The binder covers an exposed strand of its target, a thioesterase family protein, along with the neighboring N-terminal helix and nearby loops. It is a 93-residue minibinder whose first strand pairs with the target strand through backbone hydrogen bonds.

Target sequence: MRIIEEARHTFLGHPVTPHAPGGLLDLVPSHIQHLVRRQDIEYRDELWYQAEPFLVDVWVSAVGTTSFRLGSAIRTSADAEPAVTAEAVIVLVDLETGKPWPIPCEIGGQFTGSVIPQ

Starting binder: SKLPLNEFRALVWLFKSKKNGKGEFVYIMVGATAKELLALESEKEVKEFIEEQAEFVYKRLKEIGVENLEETFEKVKKEIKEFYKEFIKEANQ

Computed backbone of the complex, before any changes:
């Protein structure tokens, strides 16, 4: 699903649209790279052409030891139930060692967006 | 803020492209996180942000060759403005 992928890339800091500075991956050292390990997509309803724009949300749903999960949803309107939902598992790899990178607790907390940087 | 700062919201439009004989749809997206919107410190900055989003969409509409470009853009601009105003309002609650 291209819409979900573009929203995820923008959220992570690889914008395909105009975007204010910063993305989630700005919080990690530059030698840490991300990979998509898995995507699961649920089509709850069909997306038909409509003149009105679709609404898309992306958020962090879970943080693991060397990975984190992104939830996403597409709605046909602000008041509609999601027509499409997806979850992606993102793994972080240290390019200097070639191994998965354990996410420091401070950075993991910032992924959930509960703390405003001081 | 009542919303998670990392929550990202976007609008996506589908438009017909004139570039191929099949009339296939091309999509255009604008979006932001709550954190990005809360970093806007004034009404002037909010207005400038919204105008930048609208300018991006205008260029894309022109590139794909939509019929009735100016009429389409006026509708899109209104939708962008209402979207970000509502998002900013919710983020400040």
């Amino acid at each position: 699903m291209r819409i979900i992928e573009e929203a995820r890339h923008t959220f992570l800091g690889h914008p395909v649209t105009p975007h204010a500075p910063g993305g989630l991956l700005d919080l990690v050292p530059s030698h840490i790279q991300h990979l998509v390990r898995r995507q699961d997509i649920e089509y709850r309803d069909e997306l038909w052409y409509q003149a009105e724009p679709f609404l898309v949300d992306v958020w962090v749903s879970a943080v693991g030891t060397t990975s984190f999960r992104l939830g996403s949803a597409i709605r046909t309107s602000a008041d509609a139930e999601p027509a499409v939902t997806a979850e992606a598992v993102i793994v972080l790899v240290d390019l200097e060692t070639g191994k998965p990178w354990p996410i420091p607790c401070e950075i993991g907390g910032q992924f959930t967006g509960s703390v405003i940087p001081q | 803020s009542k919303l998670p700062l990392n929550e990202f919201r976007a609008l996506v439009w589908l438009f017909k492209s004139k570039k191929n004989g099949k009339g296939e749809f091309v999509y255009i997206m604008v979006g932001a996180t709550a954190k990005e919107l809360l970093a806007l410190e004034s009404e002037k900055e909010v207005k400038e942000f919204i105008e930048e989003q609208a300018e991006f969409v205008y260029k894309r509409l022109k590139e794909i060759g939509v019929e009735n470009l100016e009429e389409t853009f006026e509708k899109v601009k209104k939708e962008i403005k209402e979207f970000y105003k509502e998002f900013i309002k919710e983020a400040n609650q």

All structures and outcomes here are computed predictions about the interface, not measurements. Each variant edits the running best binder, initially the starting design.

## Variant 1: position 29

For M to E at position 29, the takeaway is that predicted binding holds steady. On the binder's second strand, methionine rests against target E6 and A7. Glutamate hydrogen-bonds to target T10 but brings its negative charge near E6, so gain and penalty may cancel.

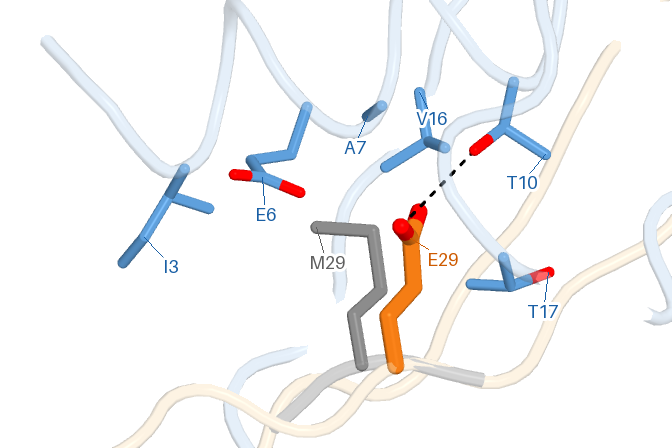
M to E at position 29 near target E6, A7 and T10, with the old side chain gray, the new one orange and target residues blue. These views use one predicted model apiece and draw its polar contacts as dashes; a bond that most other predictions lack is treated as absent in the text.

## Variant 2: position 7

E to L at position 7, placed in the running best, shifts predicted binding favorably. This loop glutamate sits near target D57, another acid, whereas leucine lies against target D57 and W59. Replacing repulsion with packing plausibly explains the gain. Binder R9 also meets target D57, and binder E52 hydrogen-bonds to target H19. The edit is carried forward.

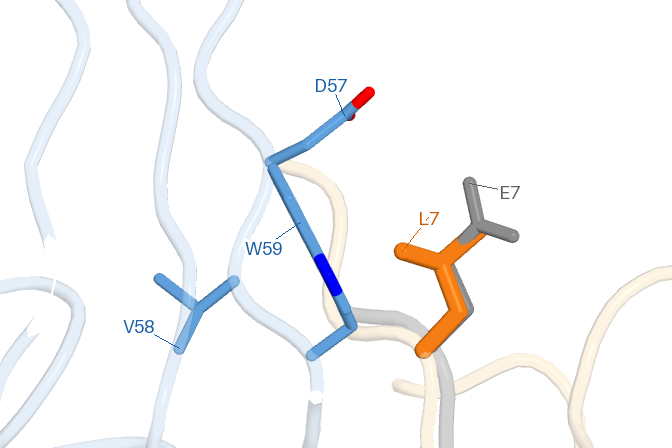
E to L at position 7, beside target D57 and W59.

## Variant 3: positions 27 and 29

If Y to G at position 27 and M to A at position 29 are made, the binder is expected to bind equally well. These second-strand residues lose their packing against target I3 and A7, respectively, and only graze the helix. Other contacts shift, with binder V12 reaching target E6 and binder L14 reaching target I3, perhaps compensating. Neither edit is kept.

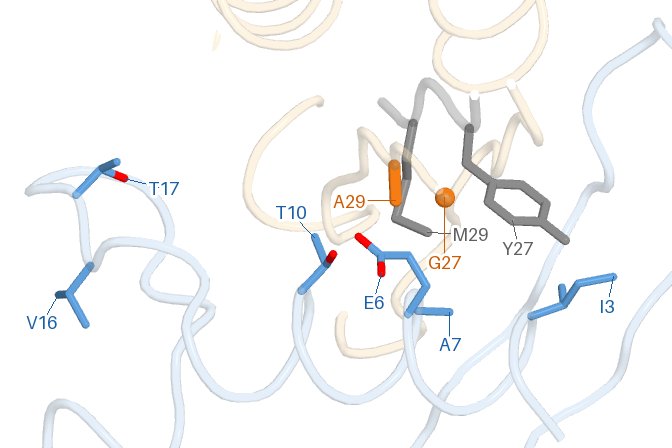
Y to G at position 27 and M to A at position 29, near target I3, E6 and A7.

## Variant 4: position 75

When K to V at position 75 is introduced, modelled binding holds steady. Lysine, on the binder's third helix, only brushes target A51, and valine makes no lasting contact, so there seems little to lose.

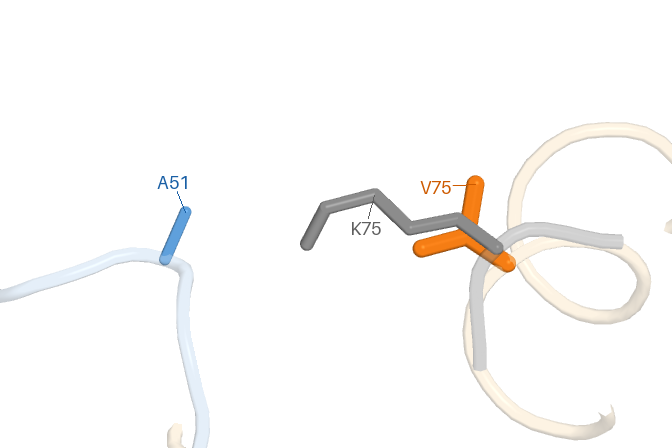
K to V at position 75, with target A51.

## Variant 5: positions 8 and 14

Under F to Y at position 8 and L to G at position 14, the predicted interface becomes neither stronger nor weaker. Tyrosine keeps phenylalanine's seat among target A7, T10, F11 and V58, and its backbone hydrogen bond to V58. Glycine gives up most of leucine's contact with target Y49 and F54, with no evident cost to the pair.

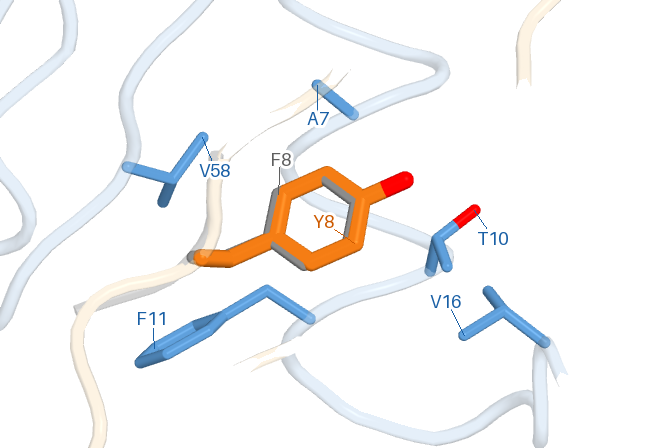
F to Y at position 8, among target A7, T10, F11 and V58.

## Variant 6: positions 29 and 53

With M to Y at position 29 and Q to W at position 53, affinity is predicted to stay put. Tyrosine trades contact with target A7 for packing and hydrogen bonds at target E6 and T10. Glutamine skims target P18, but tryptophan finds no stable partner, and binder E52 loses its hydrogen bond to target H19. These changes may offset one another.

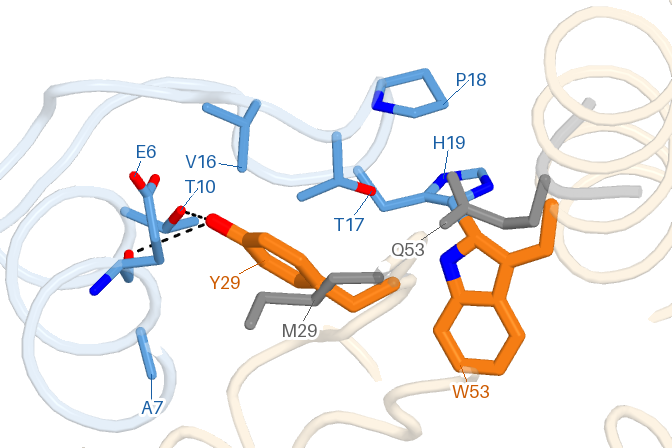
M to Y at position 29 and Q to W at position 53, with target E6, T10, P18 and H19.

## Variant 7: position 27

The takeaway for Y to K at position 27 is unchanged predicted binding. Lysine retains tyrosine's contact with target I3 and adds a salt bridge to target E6. Surface charge pairs often yield little because water competes for both partners, which may apply here.

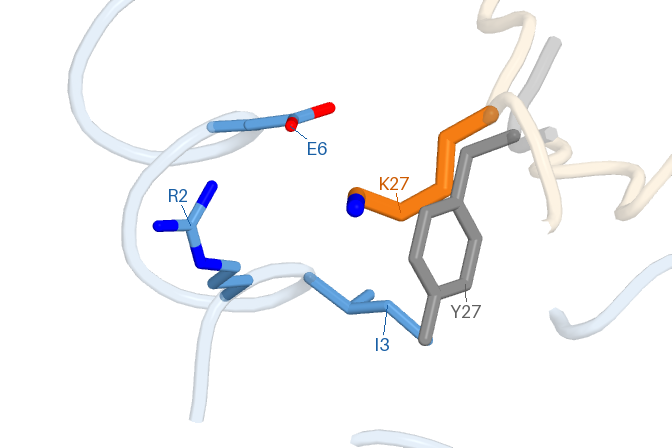
Y to K at position 27, beside target R2, I3 and E6.

## Variant 8: position 30

V to Y at position 30, placed in the running best, leaves computed binding where it was. Valine has no consistent target contact, and the larger ring only just reaches target V16. Binder R9 gains contact with target L55, and binder Y27 hydrogen-bonds to target E6, without apparent benefit.

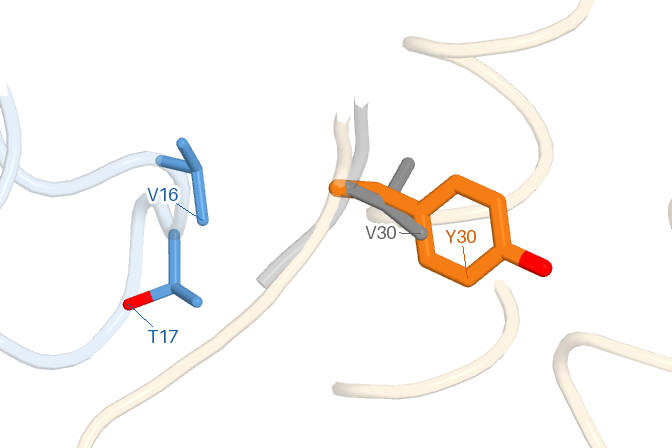
V to Y at position 30, near target V16 and T17.

## Variant 9: positions 31 and 52

If G to Y at position 31 and E to N at position 52 are made, the binder is predicted to bind about as well. Where glycine grazes target T17, tyrosine settles against target T10 and H14. The shorter asparagine loses target H19, while binder V12 and M29 lose target I3 and A7, respectively. New packing may simply balance these losses.

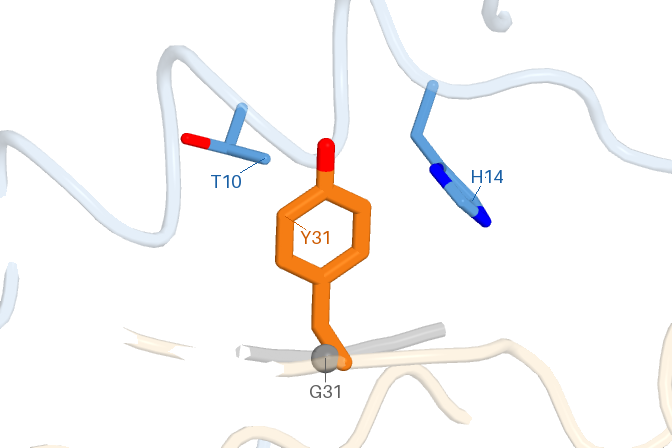
G to Y at position 31, with target T10 and H14.

## Variant 10: position 27

When Y to V at position 27 enters the running best, predicted binding stays level. Contact moves from target I3 to R2, and binder V12 and F56 pick up target V56 and V16, respectively. An aromatic ring appears dispensable here.

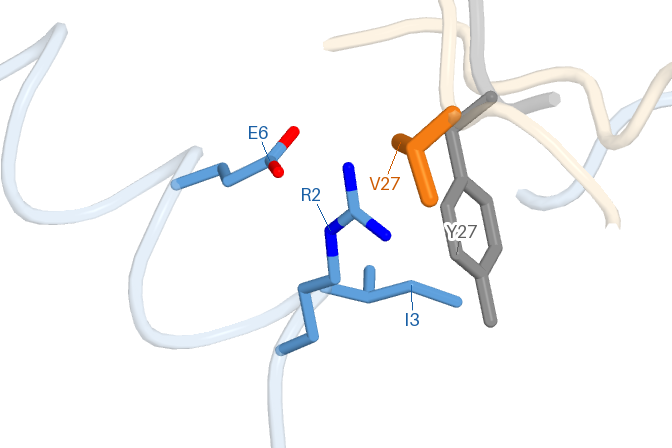
Y to V at position 27, near target R2, I3 and E6.

## Variant 11: positions 14 and 79

Under L to Q at position 14 and E to Q at position 79, the modelled interface becomes stronger. On the first strand, position 14 still lies against target Y49 and F54, and on the third helix, position 79 still meets target P53. One edit adds polarity and the other removes a charge, but the unchanged contacts do not explain the gain. Neither is tested alone, and both are carried forward.

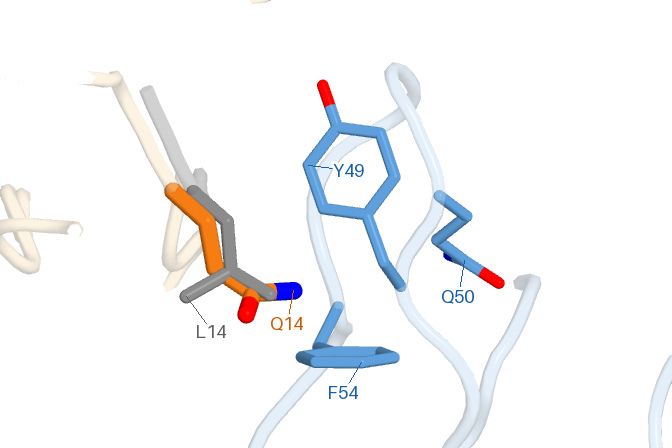
L to Q at position 14, beside target Y49, Q50 and F54.

## Variant 12: positions 8 and 56

With F to Y at both positions 8 and 56, expected affinity stays put. Position 8 keeps its partners, suggesting room for a hydroxyl. Position 56, on the binder's second helix, lets go of target T17.

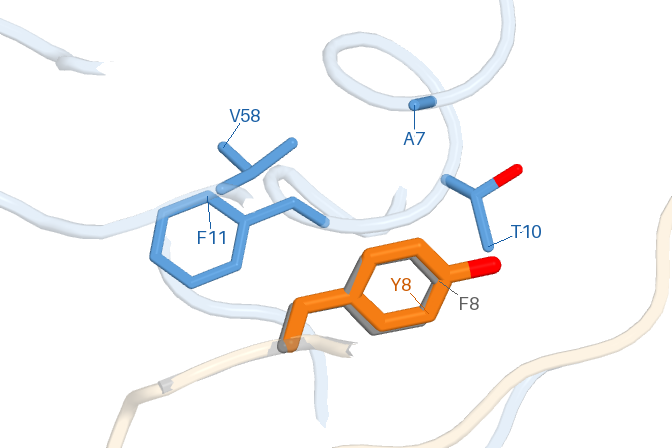
F to Y at position 8, with target A7, T10, F11 and V58.

## Variant 13: position 56

For F to Y at position 56 alone, the takeaway is steady predicted binding. Packing against target T17 gives way to a glancing touch on V16, suggesting that this loop contact contributes little.

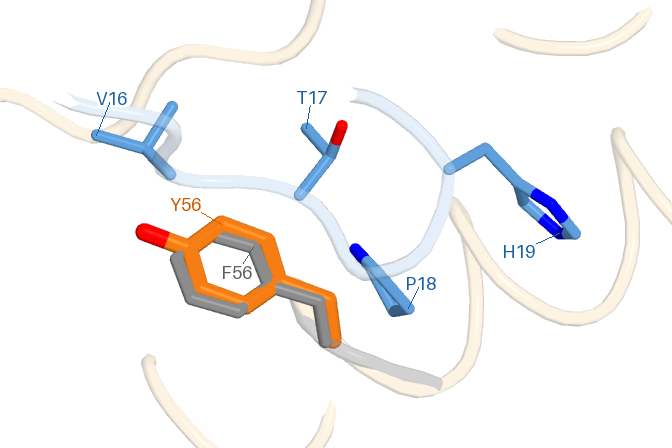
F to Y at position 56, near target V16 and T17.

## Variant 14: position 2

K to R at position 2, placed in the running best, leaves modelled binding much as it was. Lysine has no regular target partner, while arginine keeps the positive charge and reaches target I116. A contact so near the chain's end may be too mobile to matter.

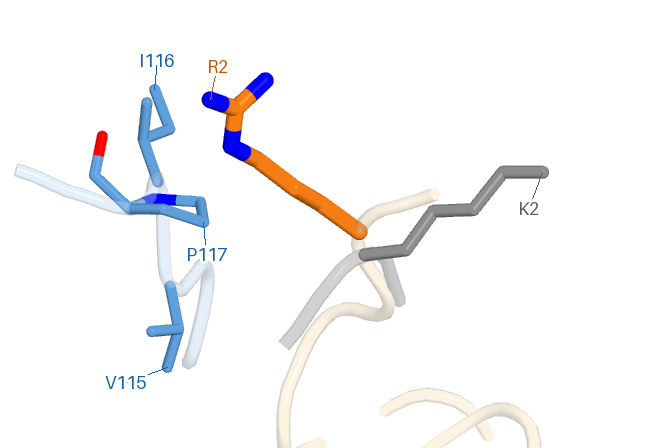
K to R at position 2, beside target V115, I116 and P117.

## Variant 15: position 83

If F to L at position 83 is made, the binder is expected to bind equally well. The smaller side chain largely withdraws from target L55. Binder R9 shifts from target D57 to L55, possibly filling in, and binder N6 loses a hydrogen bond to the backbone of target Q110.

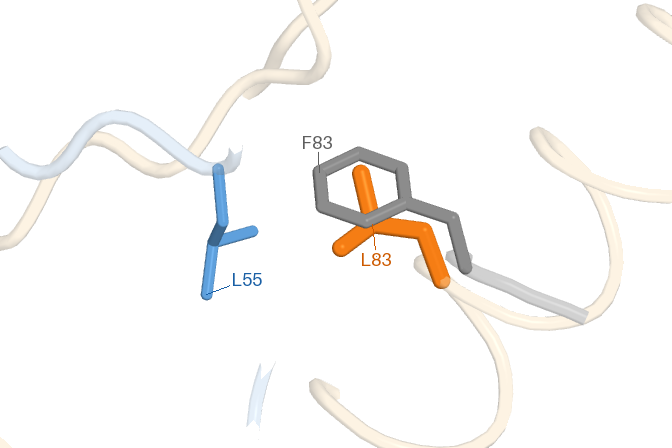
F to L at position 83, with target L55.

## Variant 16: positions 8 and 29

When F to Y at position 8 and M to E at position 29 are introduced, computed binding holds steady. Tyrosine again preserves the ring's contacts. Glutamate keeps methionine's contact with target A7 and hydrogen-bonds to target T10, but repulsion from target E6 may cancel any benefit.

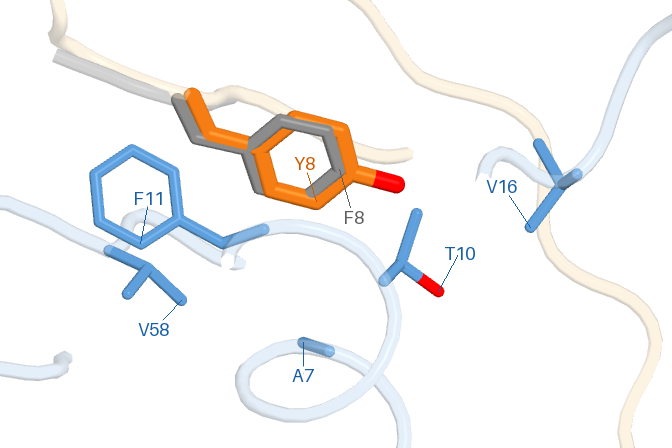
F to Y at position 8, near target A7, T10, F11 and V58.

## Variant 17: position 10

Under A to Y at position 10, the predicted interface becomes weaker. Alanine sits within the paired strand, its backbone hydrogen-bonded to target V56. Tyrosine keeps that bond and adds others to target T10 and the backbone of A7 and F11. However, binder F8, V12 and M29 lose target V58, I3 and A7, respectively. The bulky ring probably displaces its neighbors, and the edit is dropped.

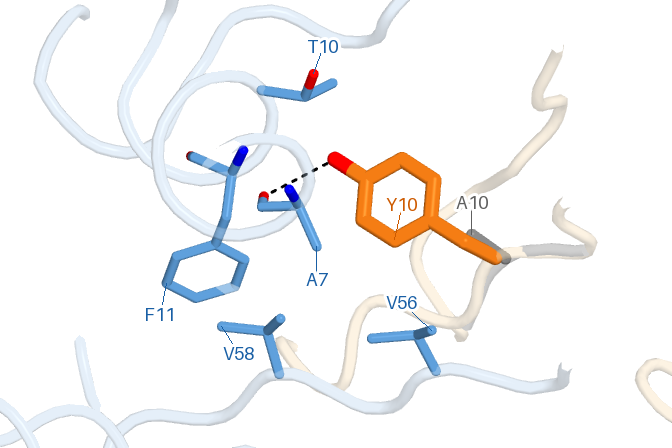
A to Y at position 10, among target A7, T10, F11 and V56.

## Variant 18: positions 10 and 29

With A to Y at position 10 and M to L at position 29, affinity is predicted to decrease. Tyrosine adds contacts with the target helix, P21 and V58, while leucine keeps target A7 but loses E6. Binder N6, F8 and V12 lose target F11, T10 and I3, respectively, again suggesting crowding by the tyrosine. Neither edit is kept.

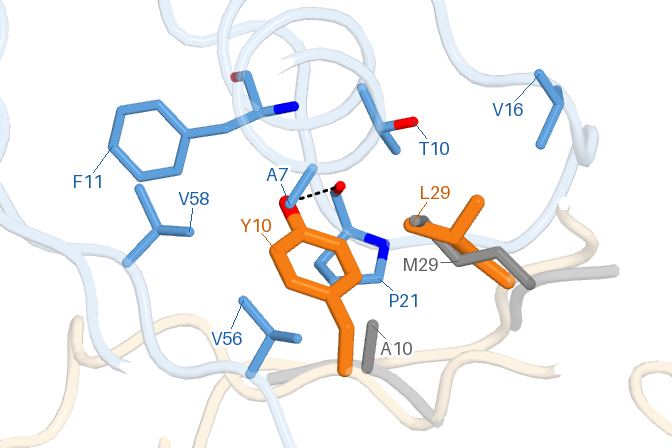
A to Y at position 10 and M to L at position 29, with target A7, T10, F11 and P21.

## The best design

The best design overall is variant 11, carrying E to L at position 7, L to Q at position 14 and E to Q at position 79. It is predicted to bind far better than the start, with a confidently modelled interface.

Final binder: SKLPLNLFRALVWQFKSKKNGKGEFVYIMVGATAKELLALESEKEVKEFIEEQAEFVYKRLKEIGVENLEETFEKVKKQIKEFYKEFIKEANQ

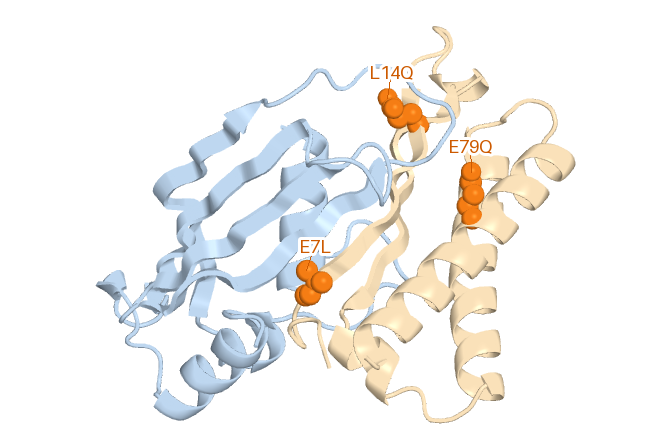
The final complex, with the target pale blue, the binder pale orange and side chains that differ from the start as orange spheres.

## What this target wants

The predictions favor a binder strand whose positions 8, 10 and 12 pair with the backbone of target V58, V56 and F54. Position 8 suits an aromatic ring, phenylalanine or tyrosine, against the target helix. Binder L11 and W13 cover target P53, and binder V12 meets target I3, though these three are never varied.

Position 7 favors hydrophobic leucine over an acid beside target D57 and W59. Glutamines at positions 14 and 79 are favored together, their separate roles unknown. Positions 27, 29, 56 and 83 tolerate substitution, and added polar bonds to the target helix bring no clear predicted gain.

The features to avoid are a negative charge at position 7 and bulk at position 10, where small alanine appears to preserve the surrounding packing.